Designing a minibinder for a Flavobacteriaceae Rieske domain protein

A tyrosine beside a proline in a surface loop is the landmark of this site on the target, a Rieske domain-containing protein from Flavobacteriaceae. The site extends from there across neighbouring strands and loops, and a 94-residue helical minibinder faces it mainly with helices 3 and 4. Every structure and binding outcome here is computed, and none is measured.

Target sequence: MKKNIFFIAFIFTLLGCGSDESFDNNPYLATPSFKYAINLELPKYANINNPGSAIYVNEPYVGISGVFVYNYGGGSFTAWEAACPNHIPDNDCRRMDLSSPIVTCPCDDYKYDLLTGGALADQEDDKKYYPLQAYHVRYSASTNVITISN

Starting binder sequence: MDEFVKLLEEAIGMKFTEEEKEKIKKLYEKYGGDKSSNAFSEIQEEIGKVIKDEEIGRALNEVFANYYEWVDKEFPDGKFITVKKFVEFLEKNR

The two are predicted to dock like this:
């Protein structure tokens, strides 16, 4: 009888329906498709060289409002959408201000951590705060190039 | 020069405007050949500024990123990130 296999597959499809996975369905941000390579040897990216540093990548068709790239060290990088995850990108809420490892939404002063992508704010209201939108990143040590994709 | 523009159009499966073609040709004259890896990165960024169509711009970004991946695989001990080598990559994938 194949009901048990079908039931197991049905259970796996329900994993995306968890109430605590609100972070997977951001109502404010598009999920753009893109792929972009960055040569870290260019002088404008020199600030990424040390662990704990970050840069803002503002090139055409990369993310929604650009991308913050954070250097964990050891050839490990993460990439985050520069648009605030809790506002539609418009007017003063188009992109966040970078002071690594923190980014701050200029509209409401909410702060986010580039290490985890999580909001720092301990809010007393009932509002849920979506985390930073993550992008994929790959580093090549031989070329010193990162590739950001979604 | 005219070949470079055609190679890019073939790689993305789309056509540039005549204004875009002329600007790309001038960028190739400036950055082409065996110049440093910075020359390729400069032409990549300058072409991105010339393109007005989002679909074309994203397609080019992917071609440029795929070239870096190809270099990483084919030349692991050295950097061959030049415009001349990029033309060879485009020709190989015709």
């Amino acid at each position: 009888m194949k009901k048990n296999i079908f039931f197991i597959a049905f259970i796996f499809t329900l994993l995306g329906c968890g109430s605590d996975e609100s972070f997977d369905n951001n109502p404010y941000l598009a999920t753009p498709s893109f792929k972009y390579a960055i040569n870290l040897e260019l002088p404008k990216y020199a600030n990424i060289n040390n662990p704990g540093s970050a840069i803002y990548v503002n090139e055409p068709y990369v993310g929604i409002s650009g991308v913050f790239v954070y250097n964990y060290g050891g050839g490990s990088f993460t990439a985050w959408e520069a648009a605030c995850p809790n506002h539609i990108p418009d007017n003063d809420c188009r992109r966040m201000d970078l002071s690594s490892p923190i980014v701050t939404c200029p509209c409401d002063d909410y702060k986010y951590d580039l290490l985890t992508g999580g909001a720092l704010a301990d809010q007393e209201d009932d509002k849920k705060y979506y985390p930073l939108q993550a992008y994929h990143v790959r580093y090549s040590a031989s070329t010193n190039v990162i590739t950001i994709s979604n | 020069m005219d070949e470079f523009v055609k190679l890019l159009e073939e790689a993305i499966g789309m056509k540039f405007t005549e204004e875009e073609k002329e600007k790309i040709k001038k960028l190739y004259e400036k950055y082409g050949g065996d110049k440093s890896s910075n020359a390729f990165s400069e032409i990549q960024e300058e072409i991105g500024k010339v393109i007005k169509d989002e679909e074309i711009g994203r397609a080019l970004n992917e071609v440029f990123a795929n070239y870096y991946e190809w270099v990483d695989k084919e030349f692991p001990d050295g950097k061959f990130i030049t415009v001349k080598k990029f033309v060879e990559f485009l020709e190989k994938n015709r």

Substitutions are always in the binder. Each variant is made from the running best, initially the starting design, and compared with it.

1. How is binding affected by Q44M, I51V, K52R and D72V together? Prediction: negatively, by a large margin. On helix 4, binder D72 forms a salt bridge with target R138 and hydrogen bonds to target S140 and S142, which valine cannot reproduce. Binder M44 also gives up a hydrogen bond to the target's A37 backbone, and V51 one to target Y61, the landmark tyrosine. The lost polar contacts probably matter, but no single substitution can be blamed.

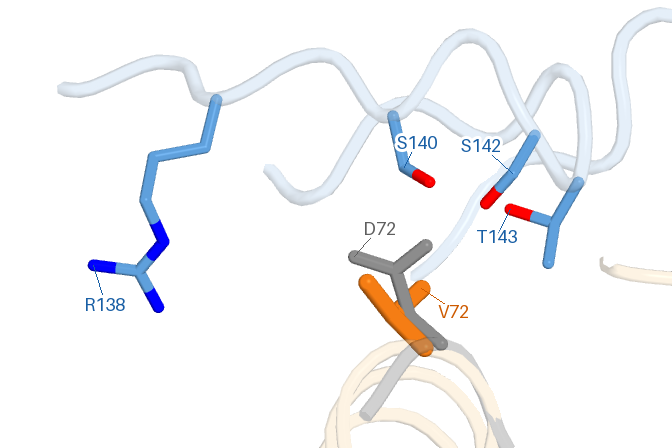
D72V near target R138, S140, S142 and T143, with the old side chain gray, the new one orange and target residues blue. The close-ups each come from a single predicted structure, whose polar contacts are dashed; the text follows the consensus of the predictions, so the two can differ.

2. Is the effect of D72E on affinity positive, negative or null? Prediction: positive. Glutamate keeps the salt bridge to target R138 and the hydrogen bond to target S140. It gives up the bond to target S142 but now also rests against S140. Its extra methylene may let the same negative charge reach the arginine more comfortably. D72E is carried forward in the new running best.

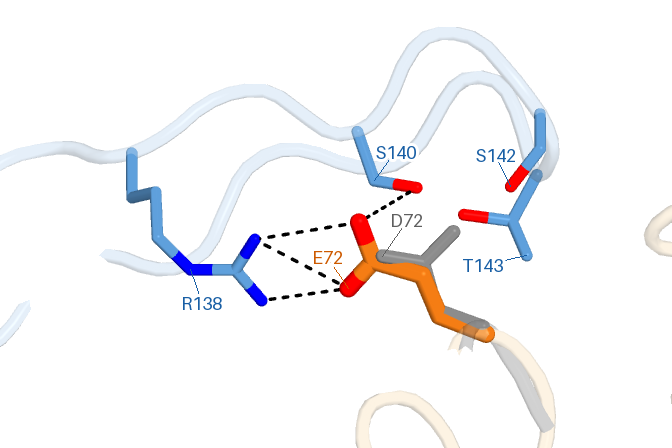
D72E with target R138, S140, S142 and T143.

3. Relative to the running best, would G57L be expected to raise or lower binding? Prediction: neither, most likely. Binder G57, in helix 4, only grazes target Y61, whereas leucine lies against both target P60 and Y61. However, binder I51 and N61 lose their hydrogen bonds to that loop, so the added nonpolar contact may merely offset what it displaces. Glycine stays.

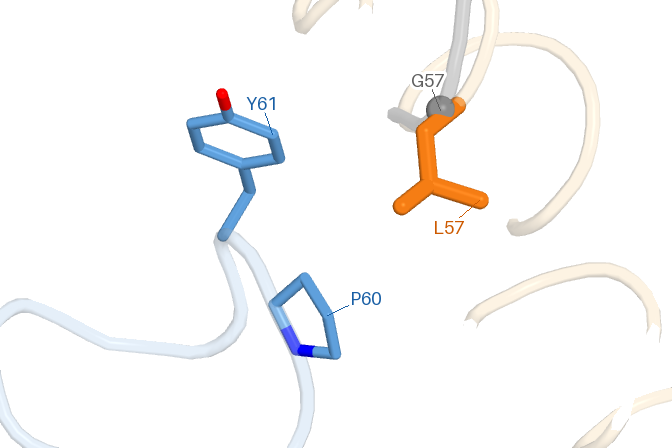
G57L beside target P60 and Y61.

4. What happens to binding in the E42L variant? Prediction: it likely stays put. The binder's E42, in helix 3, just brushes the target's L42, and the replacement leucine makes no lasting contact with the target. A hydrophobic side chain presumably has little to offer where it meets no partner. The substitution is not kept.

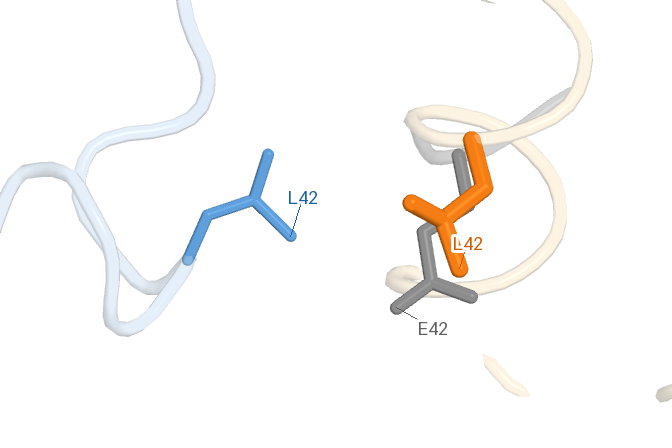
Binder substitution E42L near the target's L42.

5. Is the G57V variant a stronger binder than the running best? Prediction: no, about equivalent. Valine sits against target Y61, which glycine hardly reaches, but the hydrogen bonds from binder I51 and N61 to the loop disappear again. Both nonpolar side chains tried here seem to trade one kind of contact for another, and glycine remains.

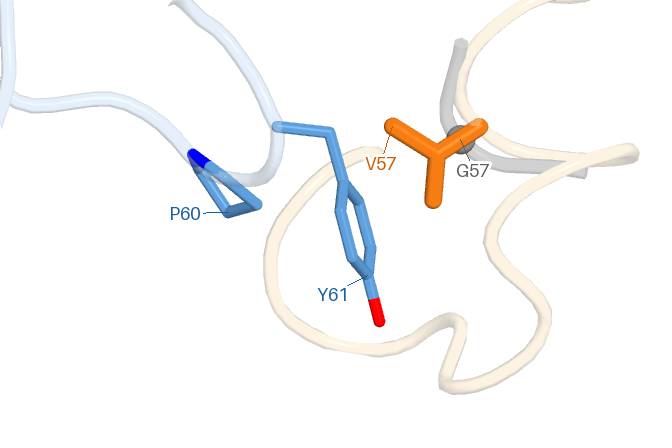
G57V beside target P60 and Y61.

6. How is binding affected by S41K, G48I, E72L and G78Q? Prediction: very negatively. Binder L72 touches target S140 and T143 but cannot keep the salt bridge to target R138. Binder K41 loses serine's hydrogen bond to target N39, and the bond from binder Q44 to the target's A37 backbone goes too. Binder I48 does settle against target P60 and Y61, while Q78 stays peripheral. The polar losses plausibly outweigh that gain, though their shares are unknown.

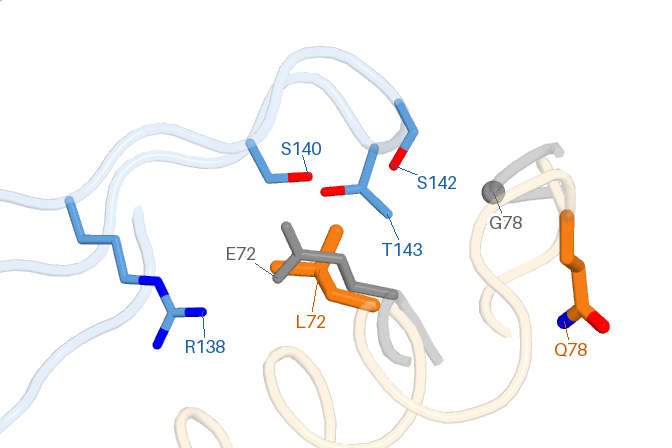
E72L and G78Q with target R138, S140, S142 and T143.

7. Is the effect of Y68L on affinity positive, negative or null? Prediction: essentially null. Binder Y68, in helix 4, covers target A37 and V145 on the strands, and leucine retains only the V145 contact. A smaller hydrophobic side chain appears sufficient for this nonpolar patch, though it brings no advantage. Tyrosine stays.

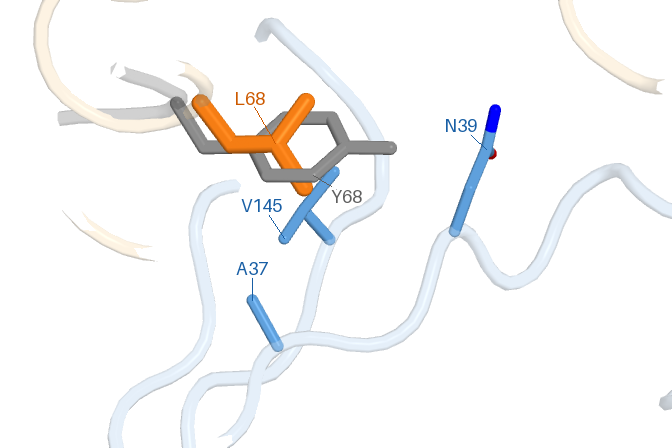
Y68L with target A37, N39 and V145.

8. Would E72V be expected to raise or lower binding relative to the running best? Prediction: lower it, most likely. Valine leans on target T143 but loses glutamate's salt bridge to target R138 and hydrogen bond to target S140. Binder E69 picks up a salt bridge to R138, apparently without making up the difference. Because this substitution comes alone, it is direct evidence that the predictions prefer an acid to a small hydrophobe here. E72 is retained.

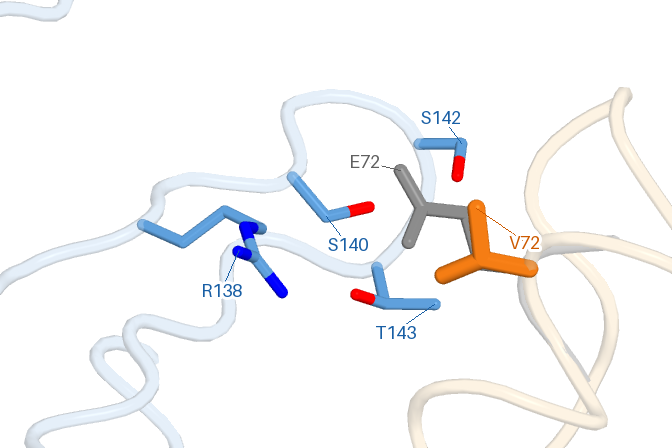
E72V with target R138, S140, S142 and T143.

9. What happens to binding in the E45R variant? Prediction: it likely stays where it is. Binder E45, in helix 3, forms a salt bridge with target K44 but lies near the like charge of target E59. Arginine reverses the arrangement, pairing with E59 while sitting close to K44. Either charge meets both an attraction and a repulsion, which may explain the tie. The running best is unchanged.

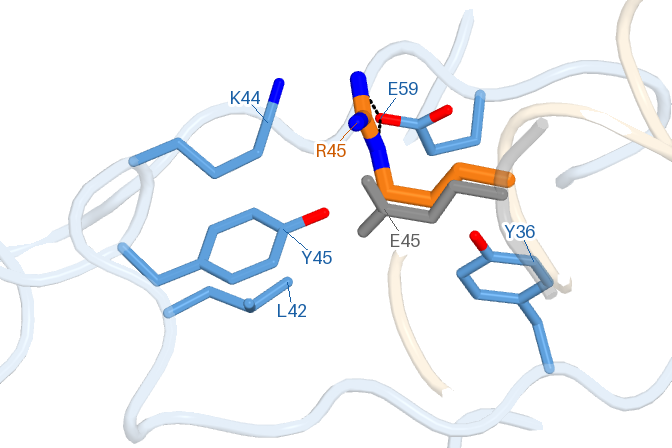
E45R with target Y36, L42, K44, Y45 and E59.

10. Is the variant with D2S, N38P, E45I and K49Y a stronger binder than the running best? Prediction: yes, stronger. Binder I45 rests against target E59 without repelling it, at the price of the salt bridge to target K44. Binder Y49 lies against target P60, which lysine scarcely reaches, and aromatic rings often pair well with proline. Binder P38 has less contact with target L42 than asparagine does, and position 2 is away from the interface. Binder R58 also gains a hydrogen bond to the target's G63 backbone. Positions 45 and 49 offer plausible explanations, but credit belongs to the group, and all four substitutions are carried forward.

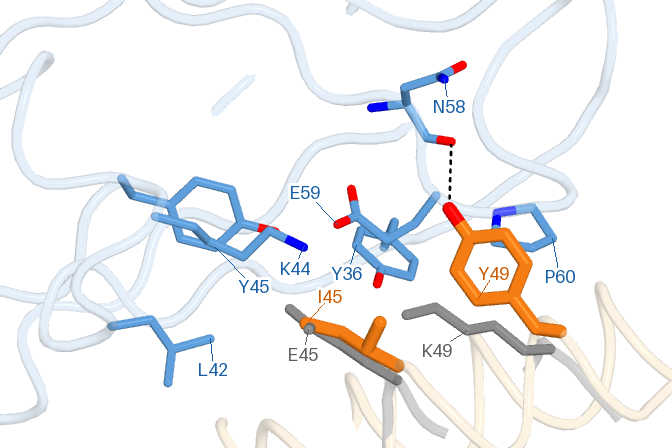
E45I and K49Y with target residues including K44, E59 and P60.

11. How is binding affected by K52R, D53E, R58P and P76F? Prediction: negatively. Binder R58 hydrogen bonds to the backbone of target Y61 and G63. Proline still touches Y61 but cannot donate those bonds, and it may strain helix 4. Binder R52 loses a backbone hydrogen bond to target Y61, E53 remains marginal, and F76 gains contact with target S142. A looser hold on the tyrosine loop is a reasonable reading, and the set is dropped.

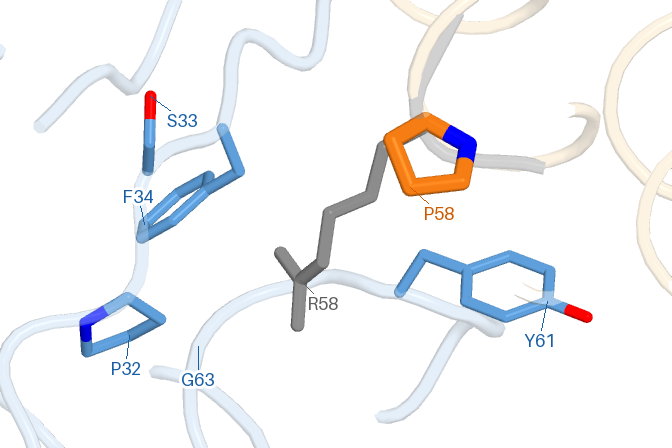
R58P with target P32, S33, F34, Y61 and G63.

12. Is the combined effect of Q44L, E54F, E62L and E72Q on affinity positive, negative or null? Prediction: strongly negative. Binder Q72 hydrogen bonds to target R138 and T143, but has no charge for a salt bridge. Binder L44 loses the bond to the target's A37 backbone. Binder F54 and L62 keep their predecessors' contacts with target Y61 and K35, respectively, while binder K52 and R58 lose their hold on Y61. The result fits a preference for an acid at 72 without isolating it.

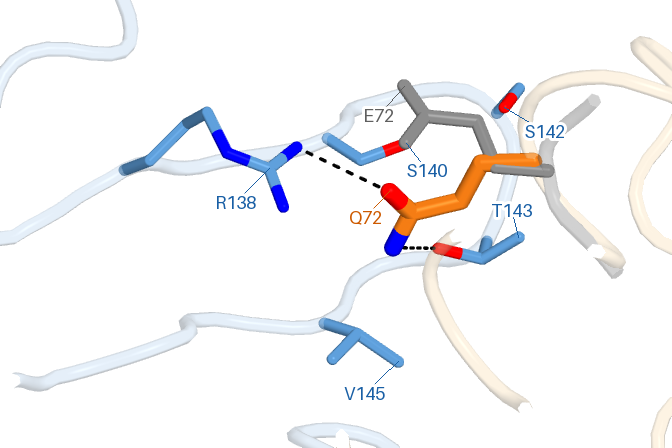
E72Q with target R138, S140, S142, T143 and V145.

13. Relative to the running best, would Y49K, K52R, A65S and N66A together raise or lower binding? Prediction: lower it, most likely. Binder K49 gives up tyrosine's contact with target P60, R52 loses the backbone bond to target Y61, and A66 cannot hydrogen bond to target K35 as asparagine does. Binder S65 adds a bond to the target's A37 backbone, seemingly too little to compensate. Reduced contact with the tyrosine loop may contribute again, and none of these substitutions is kept.

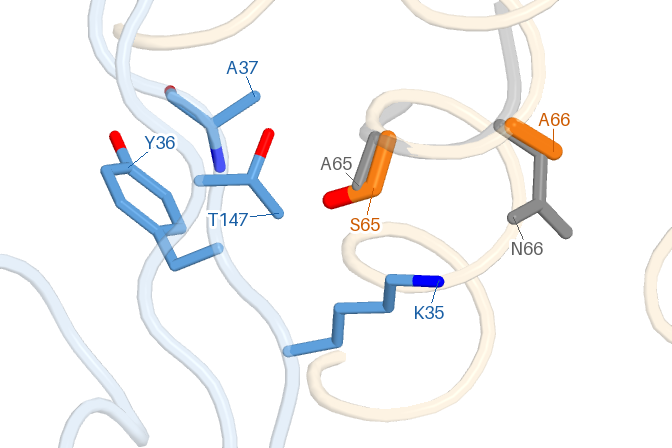
A65S and N66A with target K35, Y36, A37 and T147.

14. What happens to binding in the E69Q variant? Prediction: it likely holds steady. Binder E69, in helix 4, forms a salt bridge with target K35, whereas glutamine only skims that lysine. This ion pair appears dispensable, perhaps because water competes well for both partners. Glutamate stays.

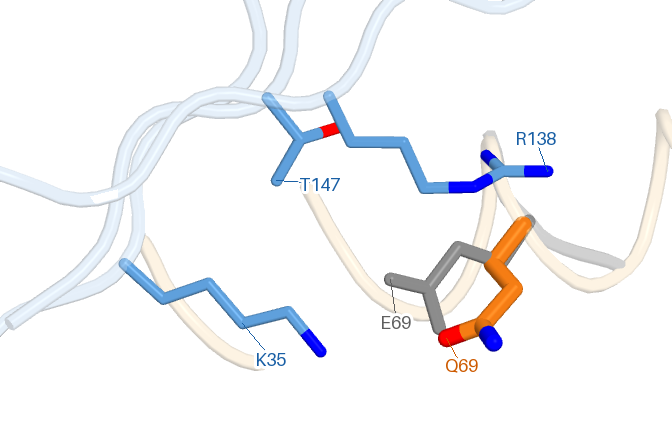
E69Q with target K35, R138 and T147.

15. Is the variant with N61F, Y68F, E72L and P76S a stronger binder than the running best? Prediction: no, far weaker. The modelled complex is too uncertain for its contacts to be read. In the running best, binder N61 fits against target Y36 and hydrogen bonds to the target's P60 backbone, while binder E72 pairs with target R138. Phenylalanine and leucine cannot supply those polar interactions, but blaming them is only a guess from chemistry.

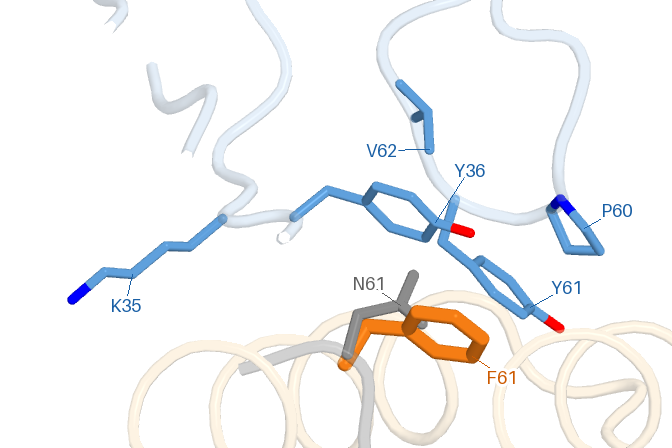
Binder substitution N61F with target K35, Y36, P60, Y61 and V62.

16. How is binding affected by N66S? Prediction: it isn't, really. Binder N66, in helix 4, hydrogen bonds to target K35, and the shorter serine makes no persistent contact. As with E69Q, one polar link to this lysine can apparently be spared. That also suggests the loss of this bond does not by itself explain variant 13. Asparagine stays.

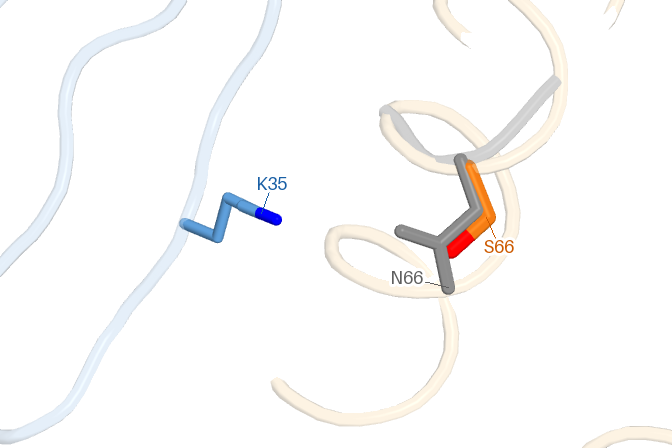
N66S beside target K35.

17. Is the effect of D53R on affinity positive, negative or null? Prediction: about null. Binder position 53, in the loop before helix 4, only grazes target Y61 with either side chain. Elsewhere, binder R58 gains a hydrogen bond to the target's S33 backbone and binder I45 loses contact with target E59. Charge seems unimportant at this edge of the interface, and the substitution is not kept.

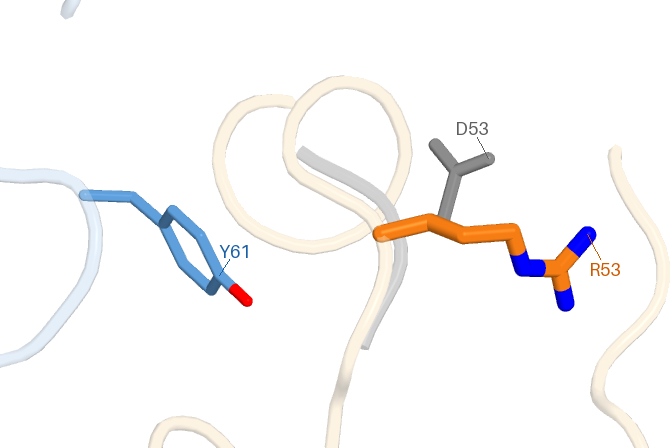
D53R beside target Y61.

The overall best is variant 10, which carries D2S, N38P, E45I, K49Y and D72E. It is predicted to bind far better than the starting design, with a confidently modelled interface.

Final binder sequence: MSEFVKLLEEAIGMKFTEEEKEKIKKLYEKYGGDKSSPAFSEIQIEIGYVIKDEEIGRALNEVFANYYEWVEKEFPDGKFITVKKFVEFLEKNR

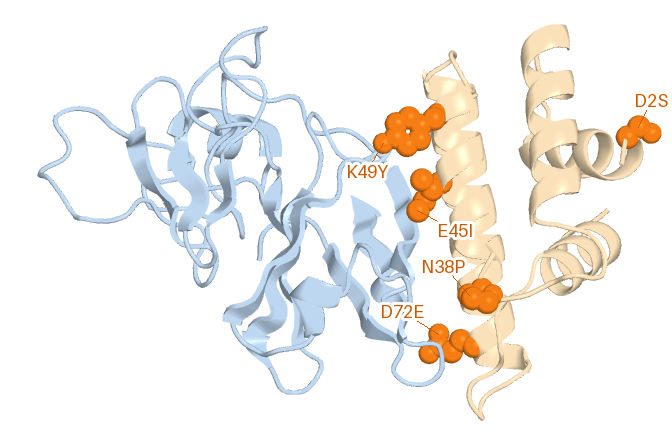
The whole final complex, with the target pale blue, the binder pale orange and side chains that differ from the start as orange spheres.

So what does this target want from a binder? The predictions most clearly favor an acid at binder position 72, facing target R138 and S140, with glutamate ahead of aspartate. Every variant with a neutral residue there fares worse, although only valine is tried alone.

Around target E59, P60 and Y61, the favored design offers an uncharged I45, an aromatic Y49, backbone hydrogen bonds from I51 and K52, and side chains that donate hydrogen bonds at R58 and N61. Binder S41 and Q44 add polar links to target N39 and the A37 backbone. Support for these choices comes from modelled contacts and grouped substitutions, so their individual worth is uncertain. Binder position 68 accepts tyrosine or leucine against target V145, and the polar links from binder N66 and E69 to target K35 can each be given up without a predicted cost.

The predictions give no reward for hydrophobic bulk at binder positions 42 or 57, or for reversing the charge at 45 or 53. Above all, they favor keeping the charge at 72 and avoiding combinations that strip hydrogen bonds from the target's tyrosine loop and A37 backbone.